Scientist: A tryptophan stands out in a loop of this site on PDZ and LIM domain protein 2, listed here with a C-terminal peptide from Nonstructural protein 1.

The target is MALTVDVAGPAPWGFRITGGRDFHTPIMVTKVAERGKAKDADLRPGDIIVAINGESAEGMLHAEAQSKIRQSPSPLRLQLDRSTIESEV

The starting minibinder, 82 residues long, is DDDDDDDDAFDAAELRRRIRRAIRRARARGASRSEVARAARRVASRFYRRIRRLGARRYRRAIRKLLRVLGEFEDIFGVSFN

Co-folded model of the target and the binder:
Amino acid sequence: MALTVDVAGPAPWGFRITGGRDFHTPIMVTKVAERGKAKDADLRPGDIIVAINGESAEGMLHAEAQSKIRQSPSPLRLQLDRSTIESEV
Amino acid sequence: DDDDDDDDAFDAAELRRRIRRAIRRARARGASRSEVARAARRVASRFYRRIRRLGARRYRRAIRKLLRVLGEFEDIFGVSFN
Repeated sequence: MALTVDVAGPAPWGFRITGGRDFHTPIMVTKVAERGKAKDADLRPGDIIVAINGESAEGMLHAEAQSKIRQSPSPLRLQLDRSTIESEV
Repeated sequence: DDDDDDDDAFDAAELRRRIRRAIRRARARGASRSEVARAARRVASRFYRRIRRLGARRYRRAIRKLLRVLGEFEDIFGVSFN
């Protein structure tokens, strides 16, 4: 399921990622702080980041994704591929 | 997609064990930090190649399991934005 969330700034954003092209995997949210801005925006562990502020995350190196998120103005806009119950093709 | 049979395609415990073993073996040989990371990434890449061939629903489930395991190895695979 494709989603867009806007995480209100300013940083800190309150989440953790893993992955990237140099890891041979997609970029995914692994943790969301219990009382953080990402939690307020309904970012969830397991979300795959497919775009950051309108730029495709496909093929981004880990460090590129890190830099774009750290340097983001408010809001941080993320497009996500989120797992749901068996409704997607 | 007939699909709740992820066990054969991806086993998180096996991935974790193989990453841990690859790290231990590389460190025992005196490998540099970058060589240790490369060994760990090769294990992850092998599992990723297996799951990328799954149908969309199985892939979505499997890739999340894979990435969750990678997140346990923060020195190699993770970063935080707190």

How do they meet?

Colleague: That tryptophan is the target's W13. In the binder's tail, F81 makes backbone hydrogen bonds to the target's W13, G14 and F15, while V79 pairs with its I17. The binder's second and third helices cover the target's F23 to M28. Every structure here is computed, and every verdict on binding is a prediction from a modelled interface, not a measurement.

Scientist: Each step alters the incumbent, the best binder so far. What comes of A to Y at position 56, L to E at 67 and F to Y at 81?

Colleague: Predicted affinity decreases, so the start remains the incumbent. No reliable pose emerges. Binder L67 lay against the target's T18, T25 and M28, and F81 against its F15, I17 and I69. A charge or hydroxyl may be costly in such largely nonpolar places, but the changes can't be separated.

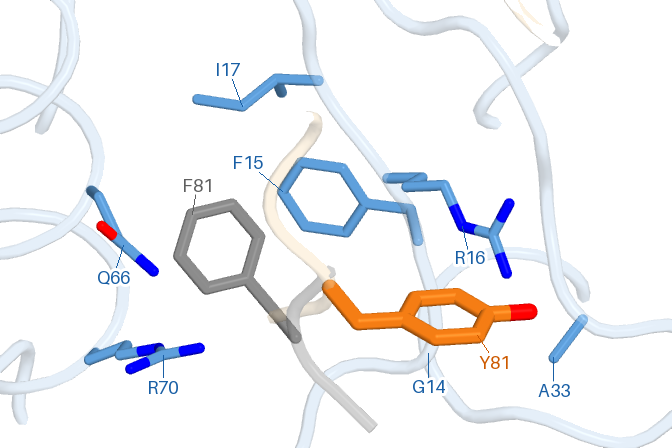
F to Y at position 81 near the target's F15, I17 and R70, with the old side chain gray, the new one orange and target residues blue. Here and below, any dashes link polar atoms that lie close in one sampled model; the text follows the consensus of the predictions, so the two can differ.

Scientist: And S to A at position 45 with V to S at 79?

Colleague: The modelled interaction gets much stronger, and both changes carry forward. Position 45 touches the target's H24 either way. Binder S79 trades valine's packing on the target's I17, H62 and Q66 for hydrogen bonding with R16 and the I17 backbone, so a small polar group may suit this spot. Binder E74 also gains a salt bridge to the target's K31.

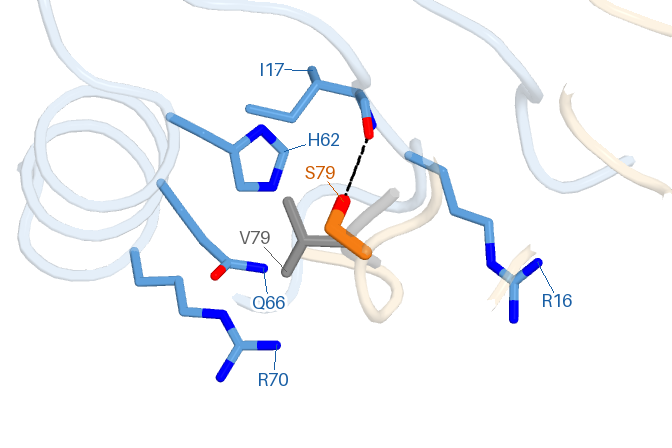
V to S at position 79, with the target's R16, I17, H62 and Q66.

Scientist: What about Y to M at position 48 and G to V at 78?

Colleague: Predicted affinity increases sharply, giving a new incumbent. Binder G78 only grazed the target, whereas valine rests against its R16, plausibly using the arginine's nonpolar stem. Binder M48 keeps only T25 of tyrosine's target partners, losing P26 and M28. The pose shifts too, so neither change earns sole credit.

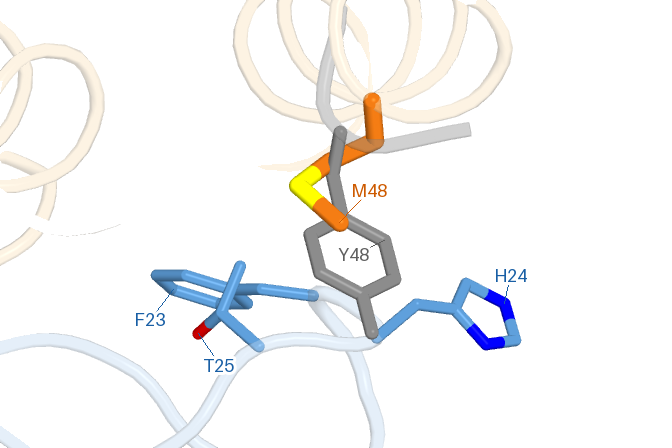
Y to M at position 48 near the target's F23, H24 and T25, with the old binder laid onto the new pose.

Scientist: Suppose we take V to G at position 78 and S to V at 79?

Colleague: The modelled interaction gets much weaker, and the incumbent stands. Glycine gives up the packing on the target's R16. Binder V79 still pairs with the target's I17 backbone, but cannot make the hydrogen bonds that serine offers H62 and Q66 in the incumbent. Either loss could matter.

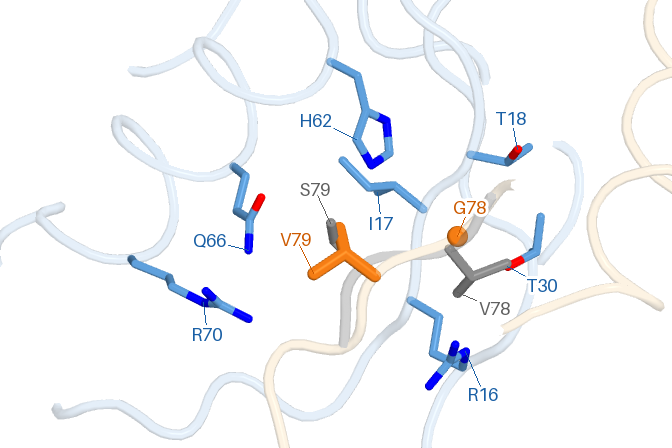
V to G at position 78 and S to V at 79, with the target's R16, I17, H62 and Q66.

Scientist: In the third helix, how do R to T at position 64 and L to W at 67 fare?

Colleague: Predicted affinity decreases steeply, so neither is kept. Binder R64 reached the backbone of the target's G46 and D81 and lay along M28, I48 and S83; the shorter threonine holds no lasting contact. Binder W67 keeps the target's M28 but leaves T18, T25 and P26 for T30, P45 and G46, perhaps too bulky for leucine's place.

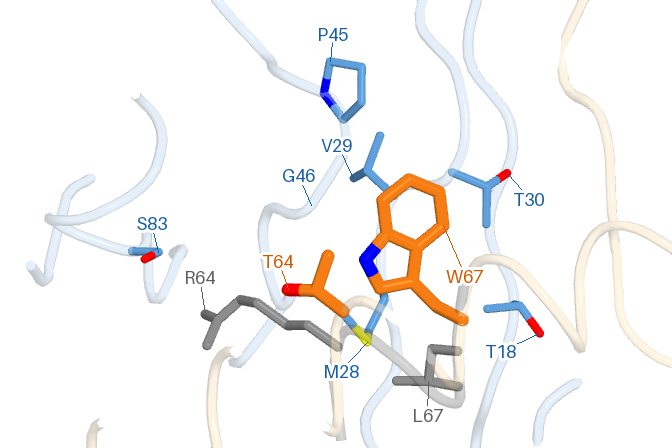
R to T at position 64 and L to W at 67, with the target's T18, M28, T30 and G46.

Scientist: What follows from R to P at position 41 and F to A at 81?

Colleague: A far weaker modelled interaction, and both are dropped. There is no dependable pose to inspect. Proline may disrupt the helix where binder R41 meets the target's F23, and alanine lacks the ring that sat among the target's W13, F15, I17 and I69.

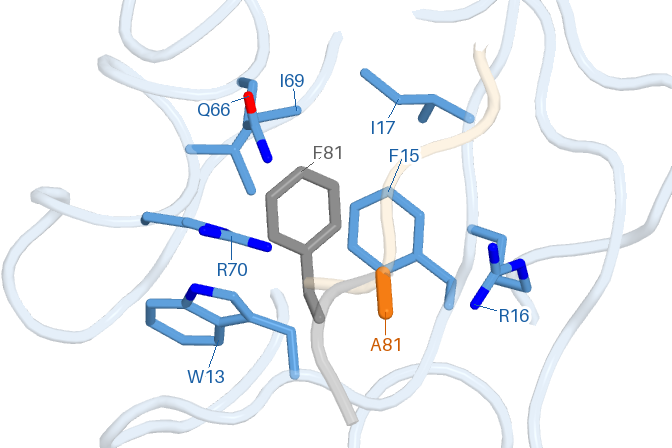
F to A at position 81, with the target's W13, F15, I17 and I69.

Scientist: How about D to G at position 8 with S to V at 79?

Colleague: Predicted affinity decreases greatly, leaving the incumbent in place. Position 8 has no stable target contact with either residue, which points to position 79. Valine packs against the target's H62 and Q66 without hydrogen bonding to them, so I infer that serine's hydroxyl is worth more here than extra nonpolar surface.

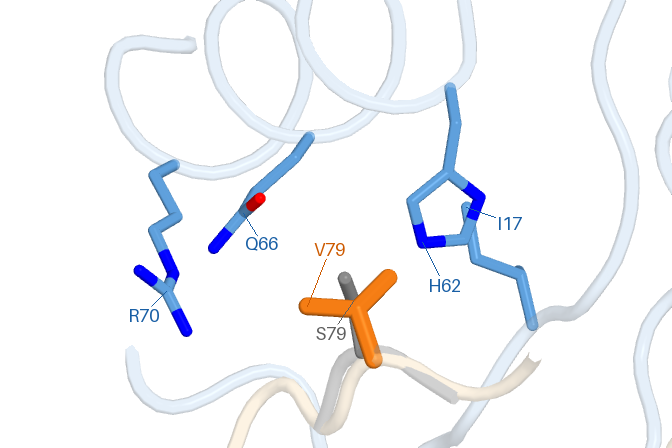
S to V at position 79, with the target's I17, H62, Q66 and R70.

Scientist: And M to L at position 48 with L to F at 67?

Colleague: The modelled interaction gets much weaker, so we keep neither. Binder M48 touched the target's T25, and L67 fitted among T18, T25, P26 and M28. A rigid ring might crowd that space, but without a trustworthy pose the contacts offer no explanation.

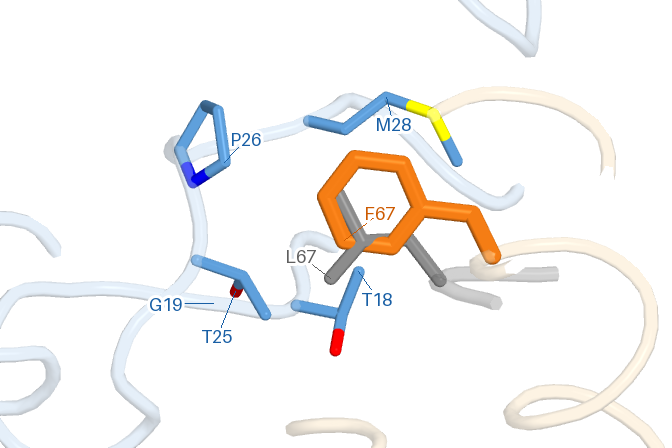
L to F at position 67, with the target's T18, T25, P26 and M28.

Scientist: What happens with R to K at position 41, I to F at 63 and F to T at 81?

Colleague: Predicted affinity decreases by a wide margin, and the incumbent stays. The binder adopts a different pose. Its K41 still meets the target's F23, but F63 moves from T25 and P26 toward M28, V29, T30 and G46. Binder T81 contacts the target's R16 and R70, losing both the pocket by F15 and the backbone bonds to the W13 loop, a plausible cost.

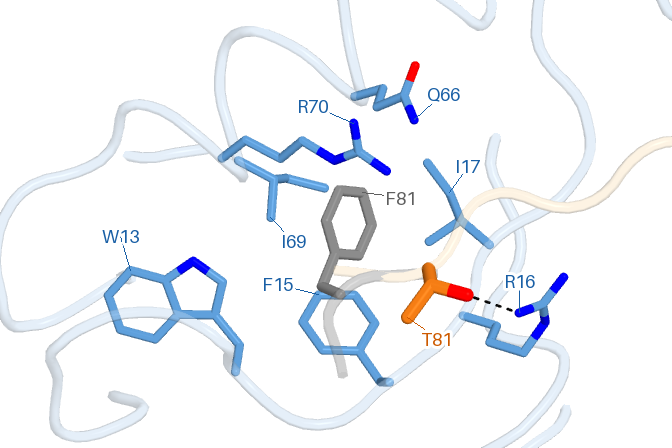
F to T at position 81, with the target's W13, F15, R16 and R70.

Scientist: Then D to S at position 1, M to Y at 48 and L to W at 66?

Colleague: The modelled interaction gets stronger, and this becomes the incumbent. Position 1 stays off the interface. Binder Y48 spans the target's T25, P26 and M28, and W66 covers T25 and M28 where leucine scarcely reached T25. The rings probably bury this patch better together, though neither is tested alone.

The pose shifts as well. Binder Y59 and R60 pick up the target's S83 and I85, respectively. Binder N82 now bonds to the W13 loop, and F81 lies toward the target's R16, K31 and A33.

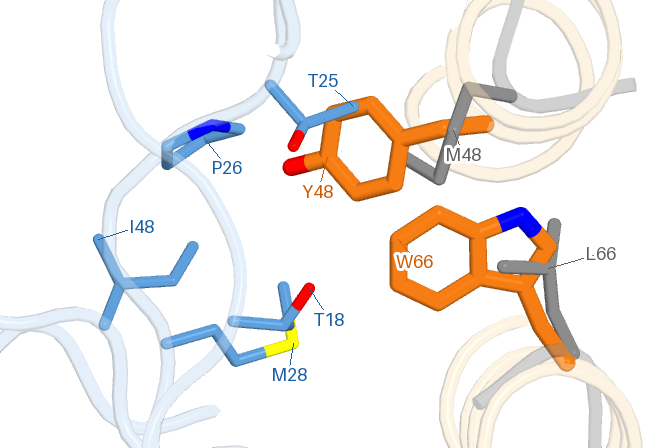
M to Y at position 48 and L to W at 66 near the target's T25, P26 and M28, with the old binder laid onto the new pose.

Scientist: What do R to K at position 60 and I to V at 63 do?

Colleague: Predicted affinity is essentially unchanged, so the incumbent remains. Binder K60 keeps the target's I85 but loses S83, and the smaller V63 only brushes its M28. Those contacts seem to tolerate trimming.

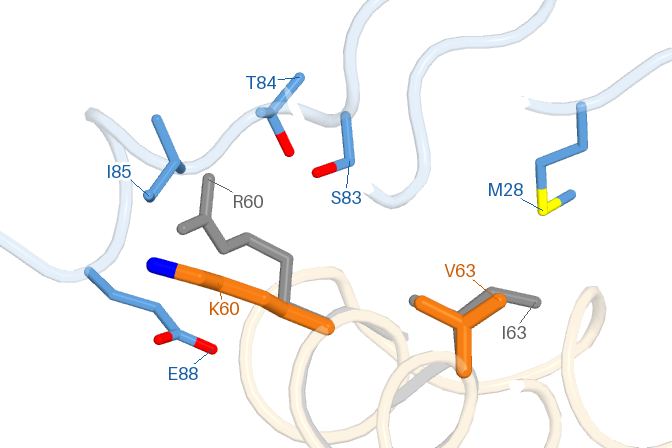
R to K at position 60 and I to V at 63, with the target's M28, S83 and I85.

Scientist: In the tail, what of S to W at position 79, F to Y at 81 and N to Q at 82?

Colleague: The modelled interaction gets far weaker, and all are discarded. Binder W79 lies on the target's T30, and the backbone pairing with I17 passes to binder S80, suggesting the tail slips to accommodate the bulk. Binder Y81 loses the target's F15, K31 and A33. Binder Q82 still holds the W13 loop but loses the target's R70.

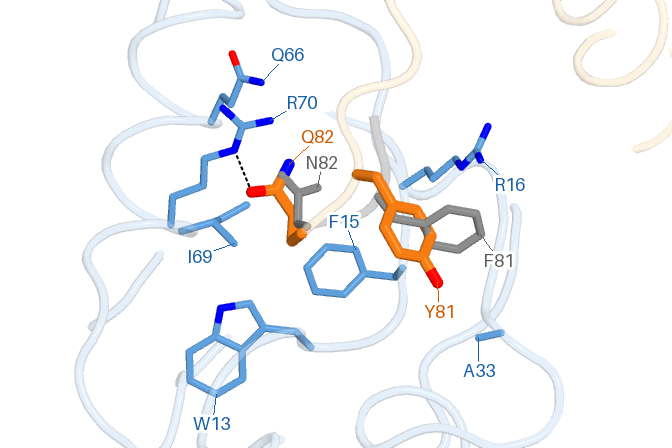
F to Y at position 81 and N to Q at 82, with the target's W13, F15, R16 and R70.

Scientist: And R to W at position 60 with L to I at 67?

Colleague: The modelled interaction holds about level, and the incumbent is retained. Binder W60 keeps the target's I85 and swaps S83 for G46. Binder I67 meets the target's M28 and T30 just as leucine does, consistent with their similar size and chemistry.

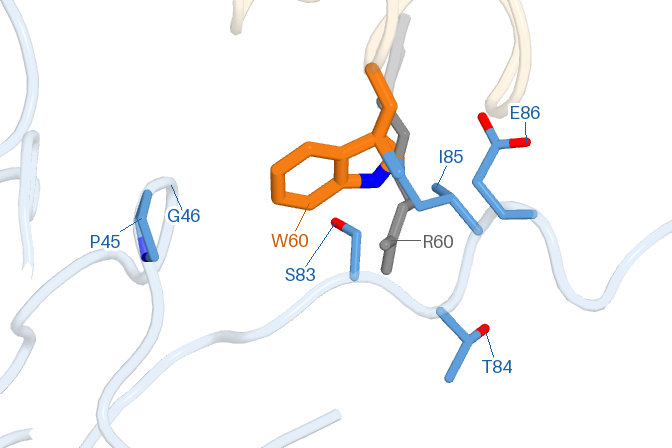
R to W at position 60, with the target's G46, S83 and I85.

Scientist: How do R to F at position 41, R to I at 42 and F to W at 81 turn out?

Colleague: Predicted affinity decreases markedly, so none carries forward. Binder F41 adds the target's T18 to F23, I42 loses a faint touch on H24, and W81 keeps phenylalanine's packing partners. That explains little. The cost may lie elsewhere: binder W66 loses the target's T25, L70 loses T18, and S79 loses its backbone pairing with I17.

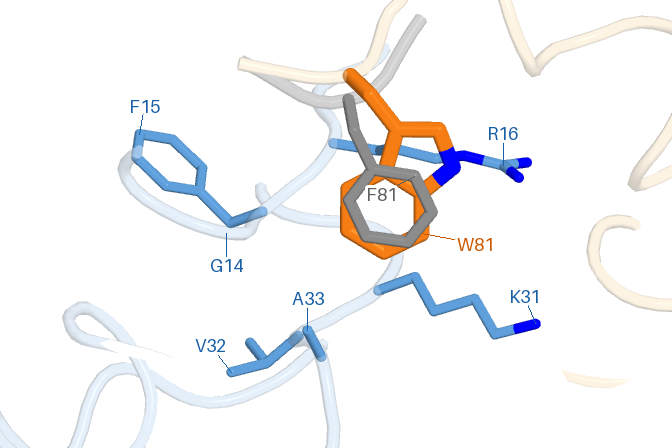
F to W at position 81, with the target's F15, R16, K31 and A33.

Scientist: What about A to P at position 56 and E to P at 74?

Colleague: Predicted affinity barely moves, and the incumbent holds. Position 56 only skims the target, around T84. Binder P74 forfeits the salt bridge to the target's R16, while binder S80 gains a hydrogen bond to it. The bridge may be dispensable, or simply compensated.

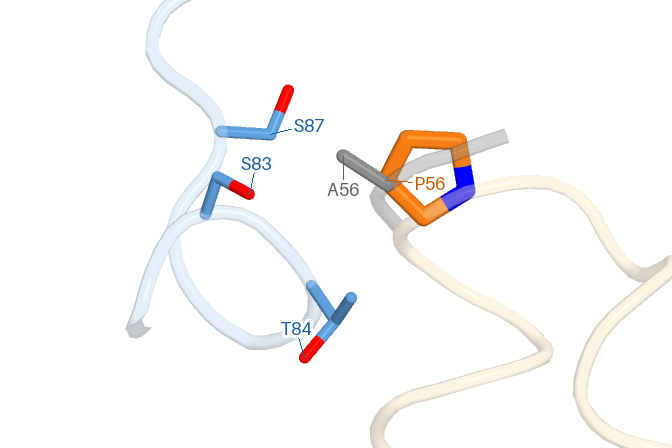
A to P at position 56, with the target's S83, T84 and S87.

Scientist: And R to K at position 41 with F to E at 77?

Colleague: The modelled interaction gets much weaker, and neither is adopted. Binder K41 still touches the target's F23, but E77 loses the backbone bond to T18, which passes to binder V78. That valine leaves the target's R16, and S79 loses its pairing with I17. A displaced tail is a likely cause, though the lysine isn't cleared.

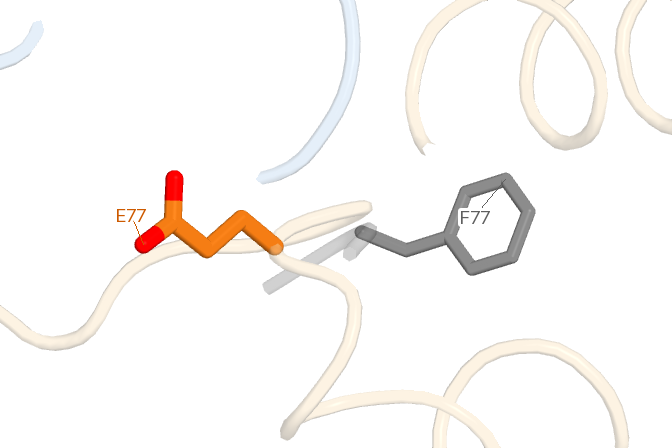
F to E at position 77, with the old binder laid onto the new pose and no target residue near enough to draw.

Scientist: Which design comes out best overall?

Colleague: The incumbent from step ten, with a confidently modelled interface and much higher predicted affinity than the start. It carries S1, A45, W66, V78 and S79, with the original Y48 restored.

Its sequence is SDDDDDDDAFDAAELRRRIRRAIRRARARGASRSEVARAARRVAARFYRRIRRLGARRYRRAIRKWLRVLGEFEDIFVSSFN

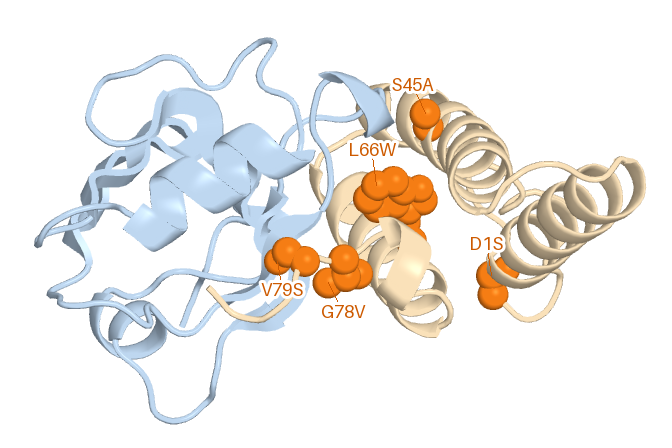
The whole final complex, with the target pale blue, the binder pale orange and side chains that differ from the start as orange spheres.

Scientist: So what does this target want from a binder?

Colleague: The predictions favor a tail bonded along the target's strand from F15 to T18 and into the W13 loop. That means F77 holding T18 through its backbone, a nonpolar V78 against R16, a small, polar S79 beside I17 and Q66, phenylalanine at 81, and N82 at the loop and R70.

On the helices, they favor aromatic residues at 48 and 66 over the target's T25 and M28, a medium aliphatic side chain at 67, and R41 against F23. Positions 56, 60 and 74 look tolerant.

They disfavor valine or tryptophan at 79, rings or a charge at 67, glutamate at 77, and each replacement tried at 41 or 81. Those changes all come with others, so each warning is an inference.